The target is a Cyanovirin-N domain-containing protein from leotiomyceta.

Target sequence: MHLSTILTALTLASSVSAGFANSCSNCRLIINKAVAGYMVCDCKRTDGSTNTNADIHLGRCFGNNNGDLVPQLDGNFVHSCTVDALSPAAEHAWFLSVGCPRNDGSRHSYAVNLNAVGDISNNNGNLQCYGVN

Starting nanobody, numbered sequentially along its chain: DVQLVESGGGVVQPGGSLRLSCVASGYTFDLGRMGWYRQAPGKEREKVAHIIGNGFKLYADSAKGRFTISRDESKNTVYLQMNSLRPEDTAAYYCRALNERTGREYWGQGTLVTVSS

Here is the predicted structure of the unmutated complex.
């Protein structure tokens, strides 16, 4: 029995997750254009069950600052930005592809790892950012 | 000012039905979403169903197949039709409206639903 095996099992499986993606999976955008920016995931509850319809409107989590998607409570980036795709890239990474206008009229198209930014978390099977849904 | 008034709660036997109503004043449906939350004694408040400004509907797992959210724009009212009620549906049910442009939210006072034999 090796100490590294125990540490790997204990530290990676149980406790170091900071974002929603370590306890949520199967994330997808609602594809109806009238509801741009709604994300739905399967999120684990503290009792071990899963909420398969955990939803959040990402406009509550981000705003547009001169073409850049920035963390901002009720920043409503979907008012000016397009939301183009939501893609897994690695375990516990969810990239949101956006196109946001700059003040000069040009557009900035790029991807943001939602698990790394925006204060998005899973609270007992419910997605939130800044404590709101 | 926005006010939400719920009604339609009551006591019903398992398998029964109830229709909740939430009359909104000072709110228009294109501002964002309206929906229902519930809170059972000793439990956290949980989402039940929402309807978004364009009419799109989102349901919690516990509500799918049994509950239907709808709205009547002429009466500025959102409804929750609850069928096949179970004892675990016993809770205070609250209407919520969110202005998605500003983040302002509004809550009703709640209506009690009790499902018991």
């Amino acid at each position: 029995m090796h100490l590294s095996t125990i540490l790997t099992a204990l530290t990676l499986a149980s406790s170091v997750s900071a974002g929603f993606a370590n306890s949520c999976s199967n994330c997808r955008l609602i594809i109806n254009k009238a509801v741009a920016g709604y994300m739905v995931c399967d999120c684990k509850r503290t009792d071990g069950s899963t909420n398969t319809n955990a939803d959040i409107h990402l406009g509550r989590c981000f705003g547009n600052n001169n073409g850049d998607l920035v963390p901002q409570l009720d920043g409503n980036f979907v008012h000016s930005c397009t939301v183009d795709a939501l893609s897994p890239a690695a375990e516990h990474a969810w990239f949101l592809s956006v196109g946001c206008p700059r003040n000069d009229g040009s557009r900035h198209s790029y991807a943001v790892n939602l698990n790394a930014v925006g204060d998005i978390s899973n609270n007992n099977g419910n997605l939130q950012c800044y404590g709101v849904n | 000012d926005v006010q939400l008034v719920e009604s339609g709660g009551g006591v019903v036997q398992p398998g029964g039905s109830l229709r909740l109503s939430c009359v909104a004043s000072g709110y228009t449906f294109d501002l964002g979403r309206m929906g229902w939350y519930r809170q059972a004694p000793g439990k956290e408040r949980e989402k039940v169903a929402h309807i978004i400004g364009n009419g799109f509907k989102l349901y919690a797992d516990s509500a799918k197949g049994r509950f239907t959210i709808s709205r009547d724009e002429s009466k500025n009212t959102v409804y929750l039709q609850m069928n096949s009620l179970r004892p675990e549906d016993t809770a205070a049910y609250y209407c919520r409206a969110l202005n998605e442009r500003t983040g302002r939210e509004y809550w009703g006072q709640g209506t009690l639903v009790t499902v018991s034999s």

All structures and binding effects here are model predictions, and experiments might show something different.

## Trial 1: G103E

Q: Should the binder's G103E variant bind worse than the starting design, our first incumbent?

A: Yes, it is predicted to bind far worse. Binder G103 makes a backbone hydrogen bond to target R60, but the variant has no reliable pose from which to read contacts. One possibility is that the new acid is repelled by nearby target D74.

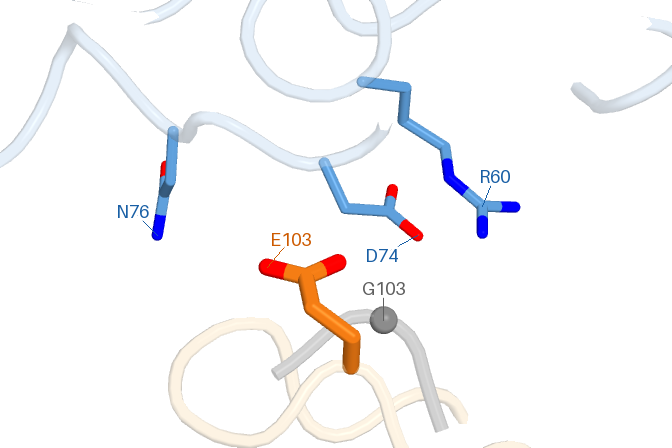
G103E near target R60, D74 and N76, with the old side chain gray, the new one orange and target residues blue. These views use one predicted model apiece and draw its polar contacts as dashes; the text counts only contacts that most of the models share.

## Trial 2: F29S/E100D

Q: Does binding get worse or better with F29S/E100D?

A: Better, the prediction says, and this becomes the incumbent. Binder position 29 has no lasting contact either way. Binder D100, like the longer glutamate, hydrogen-bonds to target Y38 and rests against Y38 and H57. Among other shifts, binder L58 gains packing with target V40 and N53. The shorter acid may let the interface settle differently, but neither edit is tested alone.

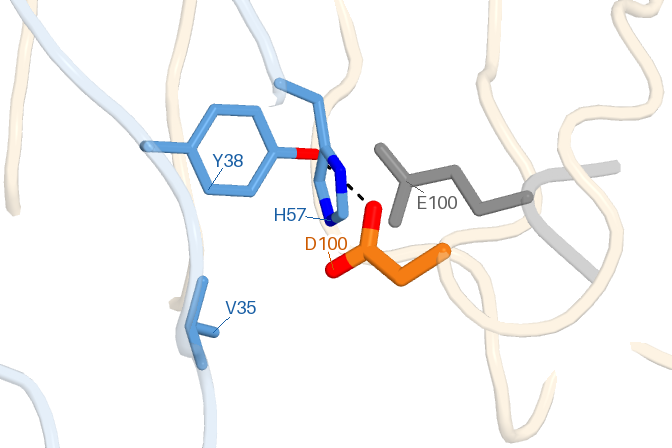
E100D beside target V35, Y38 and H57.

## Trial 3: E105K

Q: If the incumbent acquires E105K, which way does binding move?

A: Sharply downward, as modelled. Binder E105 lies against target R60 and forms a salt bridge with it, whereas K105 finds no stable partner. This suggests that position 105 needs a negative charge to complement the arginine.

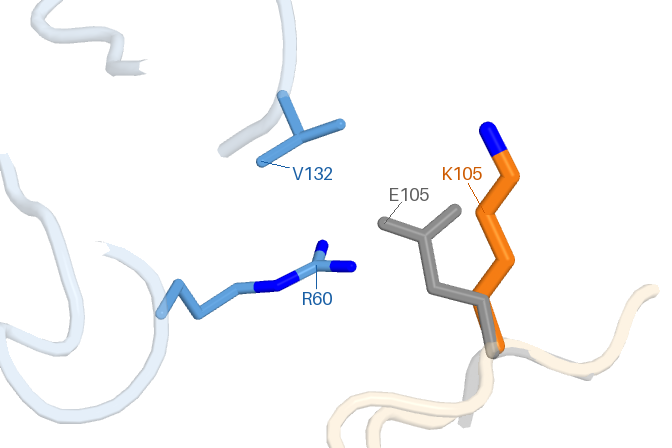
E105K near target R60 and V132.

## Trial 4: G32F/R33W/H50N

Q: What happens to binding on introducing G32F/R33W/H50N?

A: Predicted binding decreases greatly, and no dependable pose emerges. In the incumbent, binder G32 only grazes target Y38. Binder R33 forms a salt bridge with target D55 and hydrogen-bonds to Y38 and N133, while binder H50 hydrogen-bonds to the same D55. Disrupting this polar network is a plausible cause, though the three edits cannot be separated.

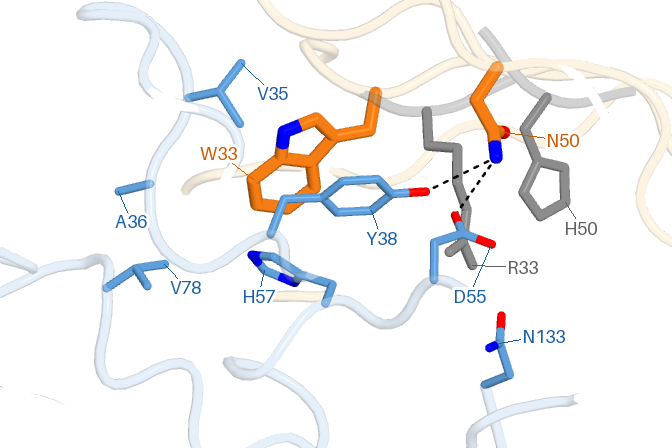
R33W/H50N among target residues including Y38, D55 and N133.

## Trial 5: G55D/F56V/E105D

Q: Should G55D/F56V/E105D bind worse than the incumbent?

A: No, it is expected to bind better, and all three edits carry forward. The binder's new D55 brushes target N32, and binder V56 covers target I30 as the phenylalanine did. Binder D105 gives up packing against target R60 but keeps the salt bridge, so charge seems to matter more there than length. Binder H50 also gains packing with target D55. No single edit can take the credit.

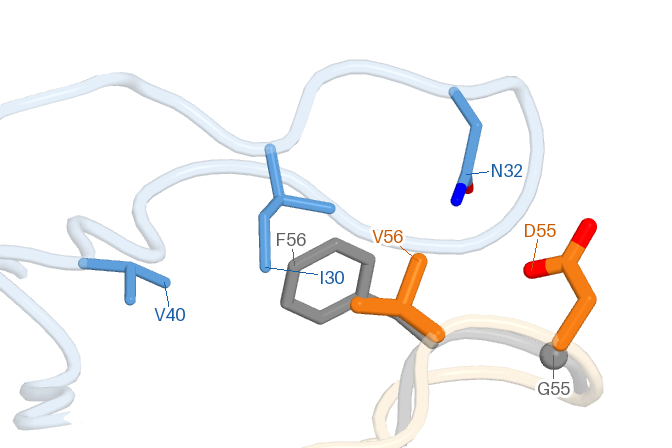
G55D/F56V near target I30, N32 and V40.

## Trial 6: L58F/Y59W/R101G

Q: Is binding better or worse with L58F/Y59W/R101G?

A: Much worse, by prediction. Binder L58 fits against target V40, N53 and D55, and the bulkier F58 loses the D55 contact. Binder W59 keeps the backbone hydrogen bond to target N53. Binder G101 keeps its own to target N76 but lacks the arginine's bond to H79. Binder K47 and K64 also lose hydrogen bonds to target N53 and T52, respectively, so the damage may be spread over several sites.

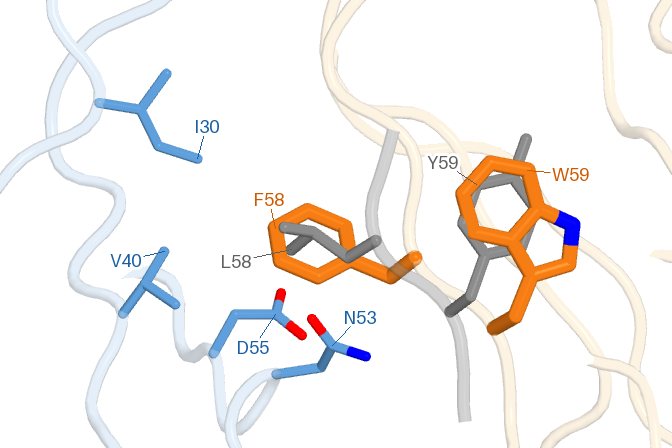
L58F/Y59W beside target I30, V40, N53 and D55.

## Trial 7: D100W/R101M

Q: Suppose the incumbent gains D100W/R101M. Where does binding go?

A: Steeply downward, in the model. Binder W100 lies against target H57 and V78, giving up the aspartate's hydrogen bond and packing with Y38. Binder M101 touches target H79 but no longer hydrogen-bonds to it. Hydrophobic contact appears a poor replacement for these polar bonds, though either edit could dominate.

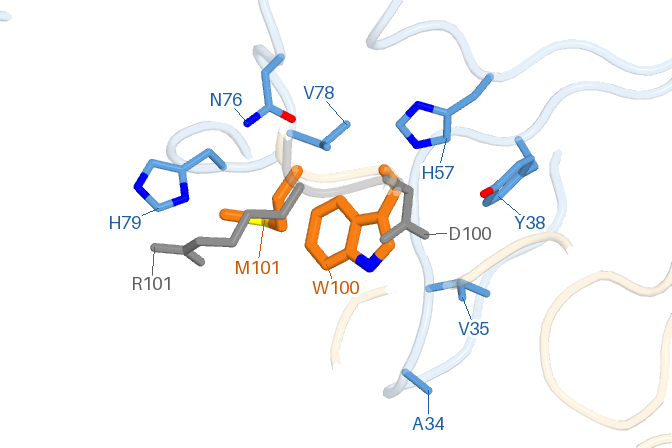
D100W/R101M among target residues including Y38, H57, V78 and H79.

## Trial 8: G32F/Y59T/R96Y

Q: What does introducing G32F/Y59T/R96Y do to binding?

A: Computed binding stays about level, and the incumbent stands. Binder F32 gains packing with target V35, and binder T59 retains the backbone hydrogen bond to target N53, which needs no particular side chain. R96Y removes a positive charge near target R60 but also a hydrogen bond to target N133. Gains and losses may cancel. The tolerance of G32F here points toward R33W/H50N as the trouble in trial 4.

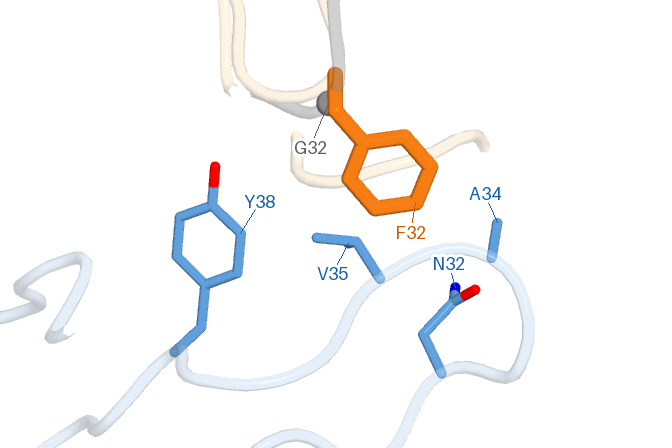
G32F near target N32, A34, V35 and Y38.

## Trial 9: S29G/R33A/G103L

Q: Should S29G/R33A/G103L weaken binding relative to the incumbent?

A: Yes, it is predicted to bind worse. Binder position 29 still makes no lasting contact. Binder L103 keeps the backbone hydrogen bond to target R60 and adds packing across H57, G59, R60, D74 and N76. Binder A33 still touches target Y38 but loses the salt bridge to target D55 and the hydrogen bond to N133. That loss probably outweighs the added packing.

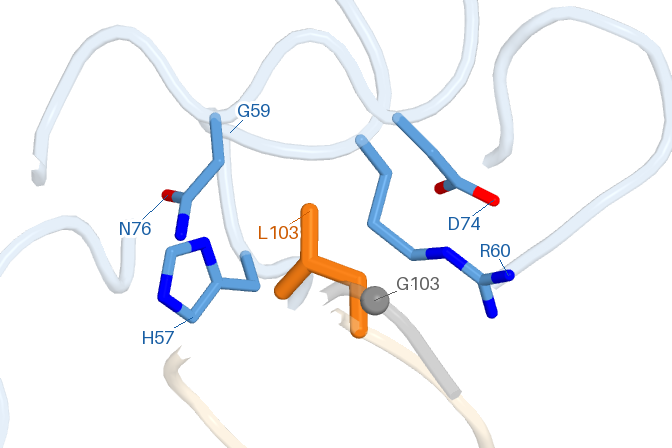
G103L beside target H57, G59, R60, D74 and N76.

## Trial 10: R33K/V56T/G103L

Q: Does R33K/V56T/G103L make binding worse or better?

A: Most likely neither, by prediction, so the incumbent stays. Binder L103 covers the same patch as in trial 9, and binder T56 still meets target I30. Binder K33 loses the hydrogen bond to target N133 but preserves the salt bridge to target D55. The contrast with alanine supports a need for positive charge at 33, although the accompanying edits differ too.

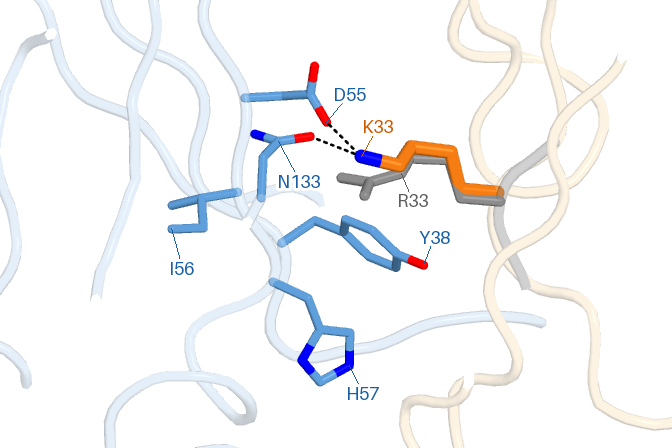
R33K near target Y38, D55, I56, H57 and N133.

## Trial 11: G103M

Q: If the incumbent acquires G103M alone, which way does binding move?

A: Upward, as computed, making this the incumbent. Binder M103 retains the backbone hydrogen bond to target R60 and spreads over target H57, G59, R60, D74 and N76. Nearby, binder D100 trades packing with target H57 for a backbone hydrogen bond to N76. A flexible, uncharged side chain apparently fills space that glycine leaves empty, without the charge that glutamate brings in trial 1.

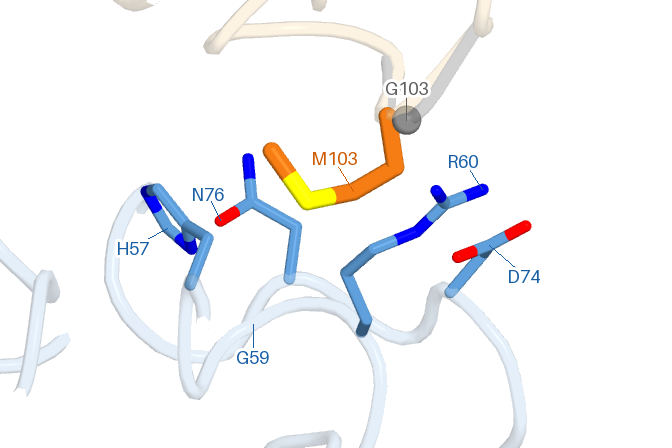
G103M beside target H57, G59, R60, D74 and N76.

## Trial 12: R33E/H50K/L58Q

Q: What happens to binding with R33E/H50K/L58Q?

A: Predicted binding falls a long way. Binder E33 puts a negative charge beside target D55, where the arginine formed a salt bridge, and loses the bonds to target N133. Binder Q58 leaves target V40, N53 and D55 for I30. Binder K50 forms its own salt bridge with target D55, but this seems too little to offset the repulsion and lost packing.

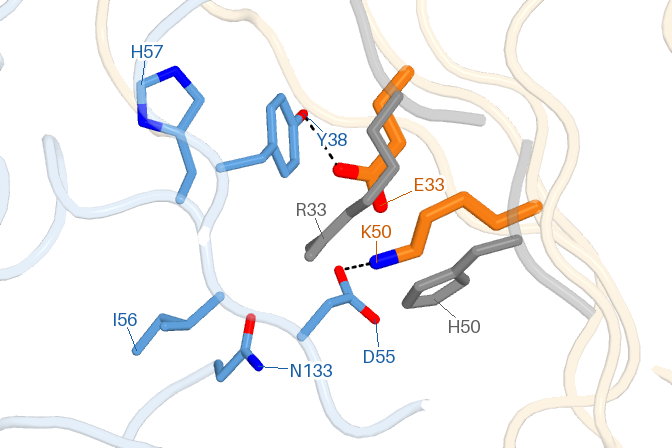
R33E/H50K near target Y38, D55, I56, H57 and N133.

## Trial 13: V56Y/M103L

Q: Should V56Y/M103L bind worse than the incumbent?

A: No, it is expected to bind about the same, and is not adopted. Binder Y56 stays against target I30 and adds a hydrogen bond to target R28, with no evident net benefit. Binder L103 reproduces the methionine's contacts. Position 56 looks permissive, since every residue tried there reaches target I30.

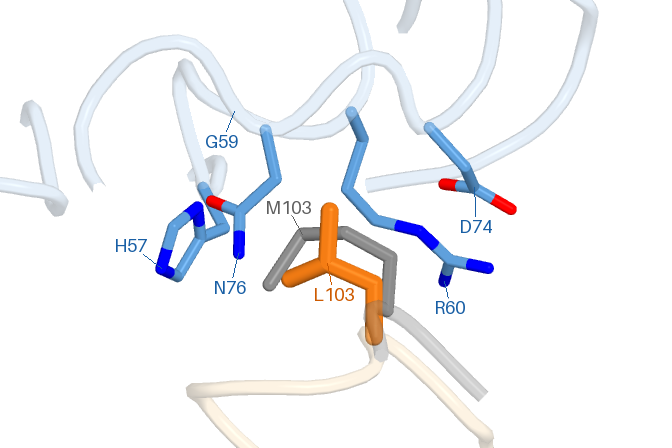
M103L beside target H57, G59, R60, D74 and N76.

## Trial 14: M103L

Q: Is binding worse or better with M103L by itself?

A: Neither, in the model, so methionine stays. Both residues cover the same target patch and make the backbone hydrogen bond to target R60. Their equivalence suggests that V56Y is roughly neutral in trial 13, and that the companion edits in trials 9 and 10 mask a benefit from leucine.

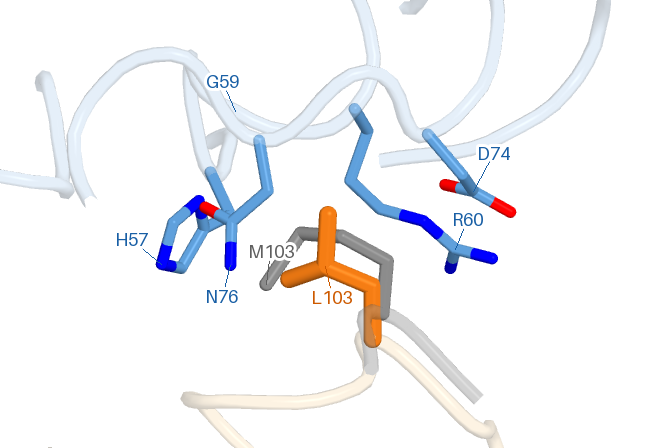
M103L with target H57, G59, R60, D74 and N76.

## Trial 15: L58M/D105R

Q: Suppose the incumbent takes on L58M/D105R. Which direction does binding go?

A: Far downward, by prediction. Binder R105 touches target R60 but replaces a salt bridge with a pair of like charges. Binder M58 only skims target N53 and D55 and no longer packs against V40. Binder D100 and M103 also lose their backbone hydrogen bonds to the target. The charge reversal echoes trial 3, though looser packing at 58 may contribute.

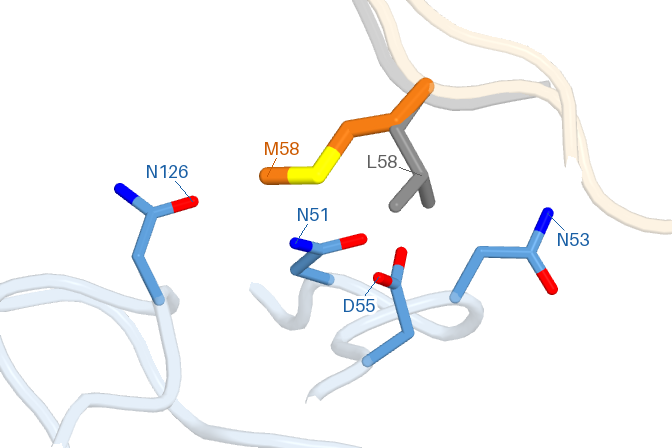
L58M near target N51, N53, D55 and N126, with the old binder laid onto the new pose.

## Trial 16: R96I

Q: What happens to binding on introducing R96I?

A: Modelled binding stays put, as does the incumbent. Binder R96 hydrogen-bonds to target N133 but sits near the positive target R60, while I96 makes no persistent contact. As in trial 8, losing the bond may be balanced by relieving the repulsion, or both may matter little.

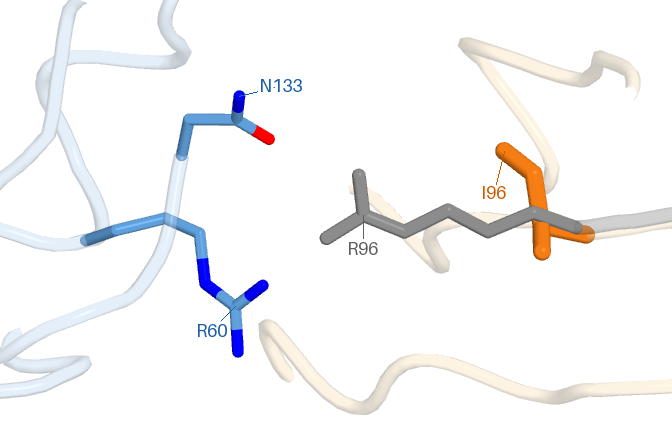
R96I near target R60 and N133.

## Trial 17: L98F

Q: Should the L98F variant bind worse than the incumbent?

A: No, predicted binding is about the same, and leucine is kept. Both side chains sit against target Y38, H57 and R60. Binder R33 loses a hydrogen bond to target N133, along with its closeness to the like charge of R60. The ring seems to fit without offering anything extra.

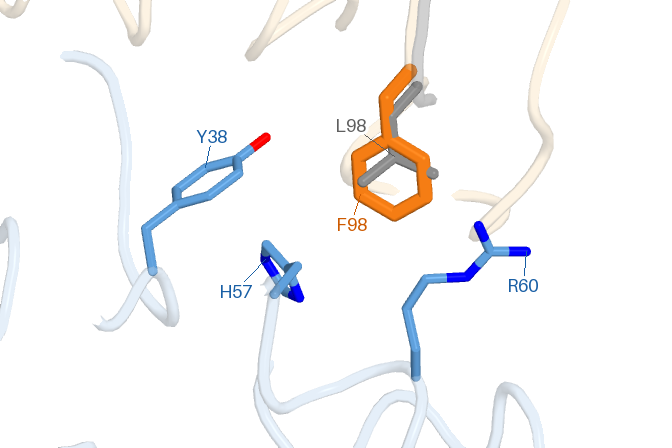
L98F beside target Y38, H57 and R60.

## Trial 18: G32R/I52F

Q: Does binding get worse or better with G32R/I52F?

A: Most likely neither, as computed, and the incumbent holds. Binder R32 only brushes target A34, V35 and Y38. Binder F52 keeps the packing with target I30, V35 and Y38, adding contact with target D55 and a backbone hydrogen bond to N32. However, binder R33 loses hydrogen bonds and binder H50 loses packing with target D55, which may offset those gains.

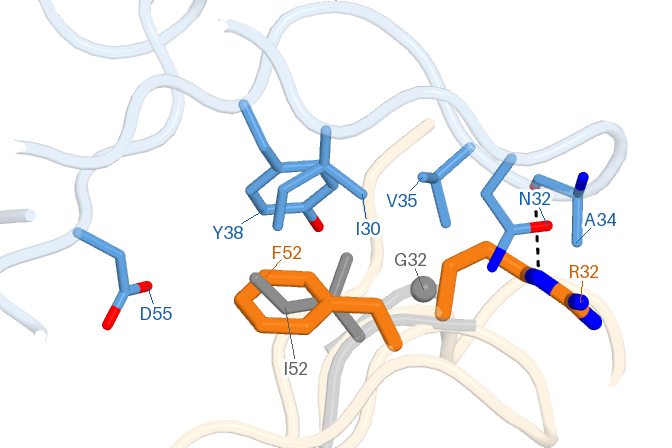
G32R/I52F among target I30, N32, A34, V35, Y38 and D55.

## What the predictions favor

The best design comes from trial 11. It carries F29S/G55D/F56V/E100D/G103M/E105D and is predicted to bind far better than the start, with a confidently modelled interface.

Final sequence: DVQLVESGGGVVQPGGSLRLSCVASGYTSDLGRMGWYRQAPGKEREKVAHIIGNDVKLYADSAKGRFTISRDESKNTVYLQMNSLRPEDTAAYYCRALNDRTMRDYWGQGTLVTVSS

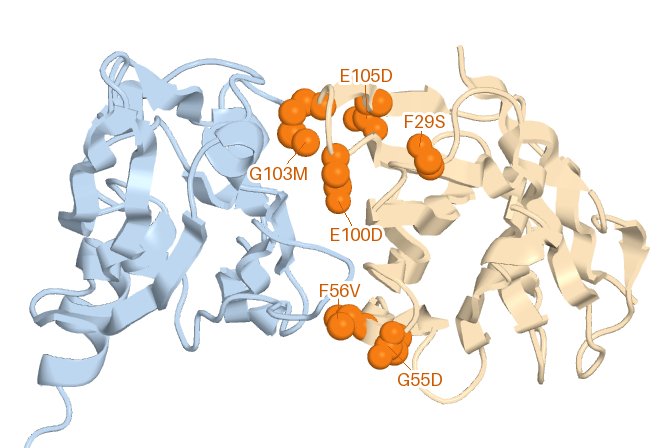
The whole final complex, with the target pale blue, the binder pale orange and side chains that differ from the start as orange spheres.

The predictions favor a binder that complements two target charges. Target D55 is met by a positive residue at binder position 33, preferably arginine, supported by binder K47 and H50. Target R60 is met by an acid at binder position 105. Methionine or leucine at binder position 103 covers the patch around target H57, R60 and N76, and G103M is the only gain traced to a single edit.

Around these, the favored designs keep binder D100 hydrogen-bonded to target Y38, binder L58 against target V40, N53 and D55, and hydrophobic residues at binder positions 52 and 98 against target Y38. Binder positions 32, 56 and 96 accept varied side chains.

The predictions disfavor glutamate at binder position 103 and a positive charge at 105. On the less direct evidence of combined edits, they also argue against removing the positive charge at 33, replacing L58, or trading the polar side chains at 100 and 101 for hydrophobic ones.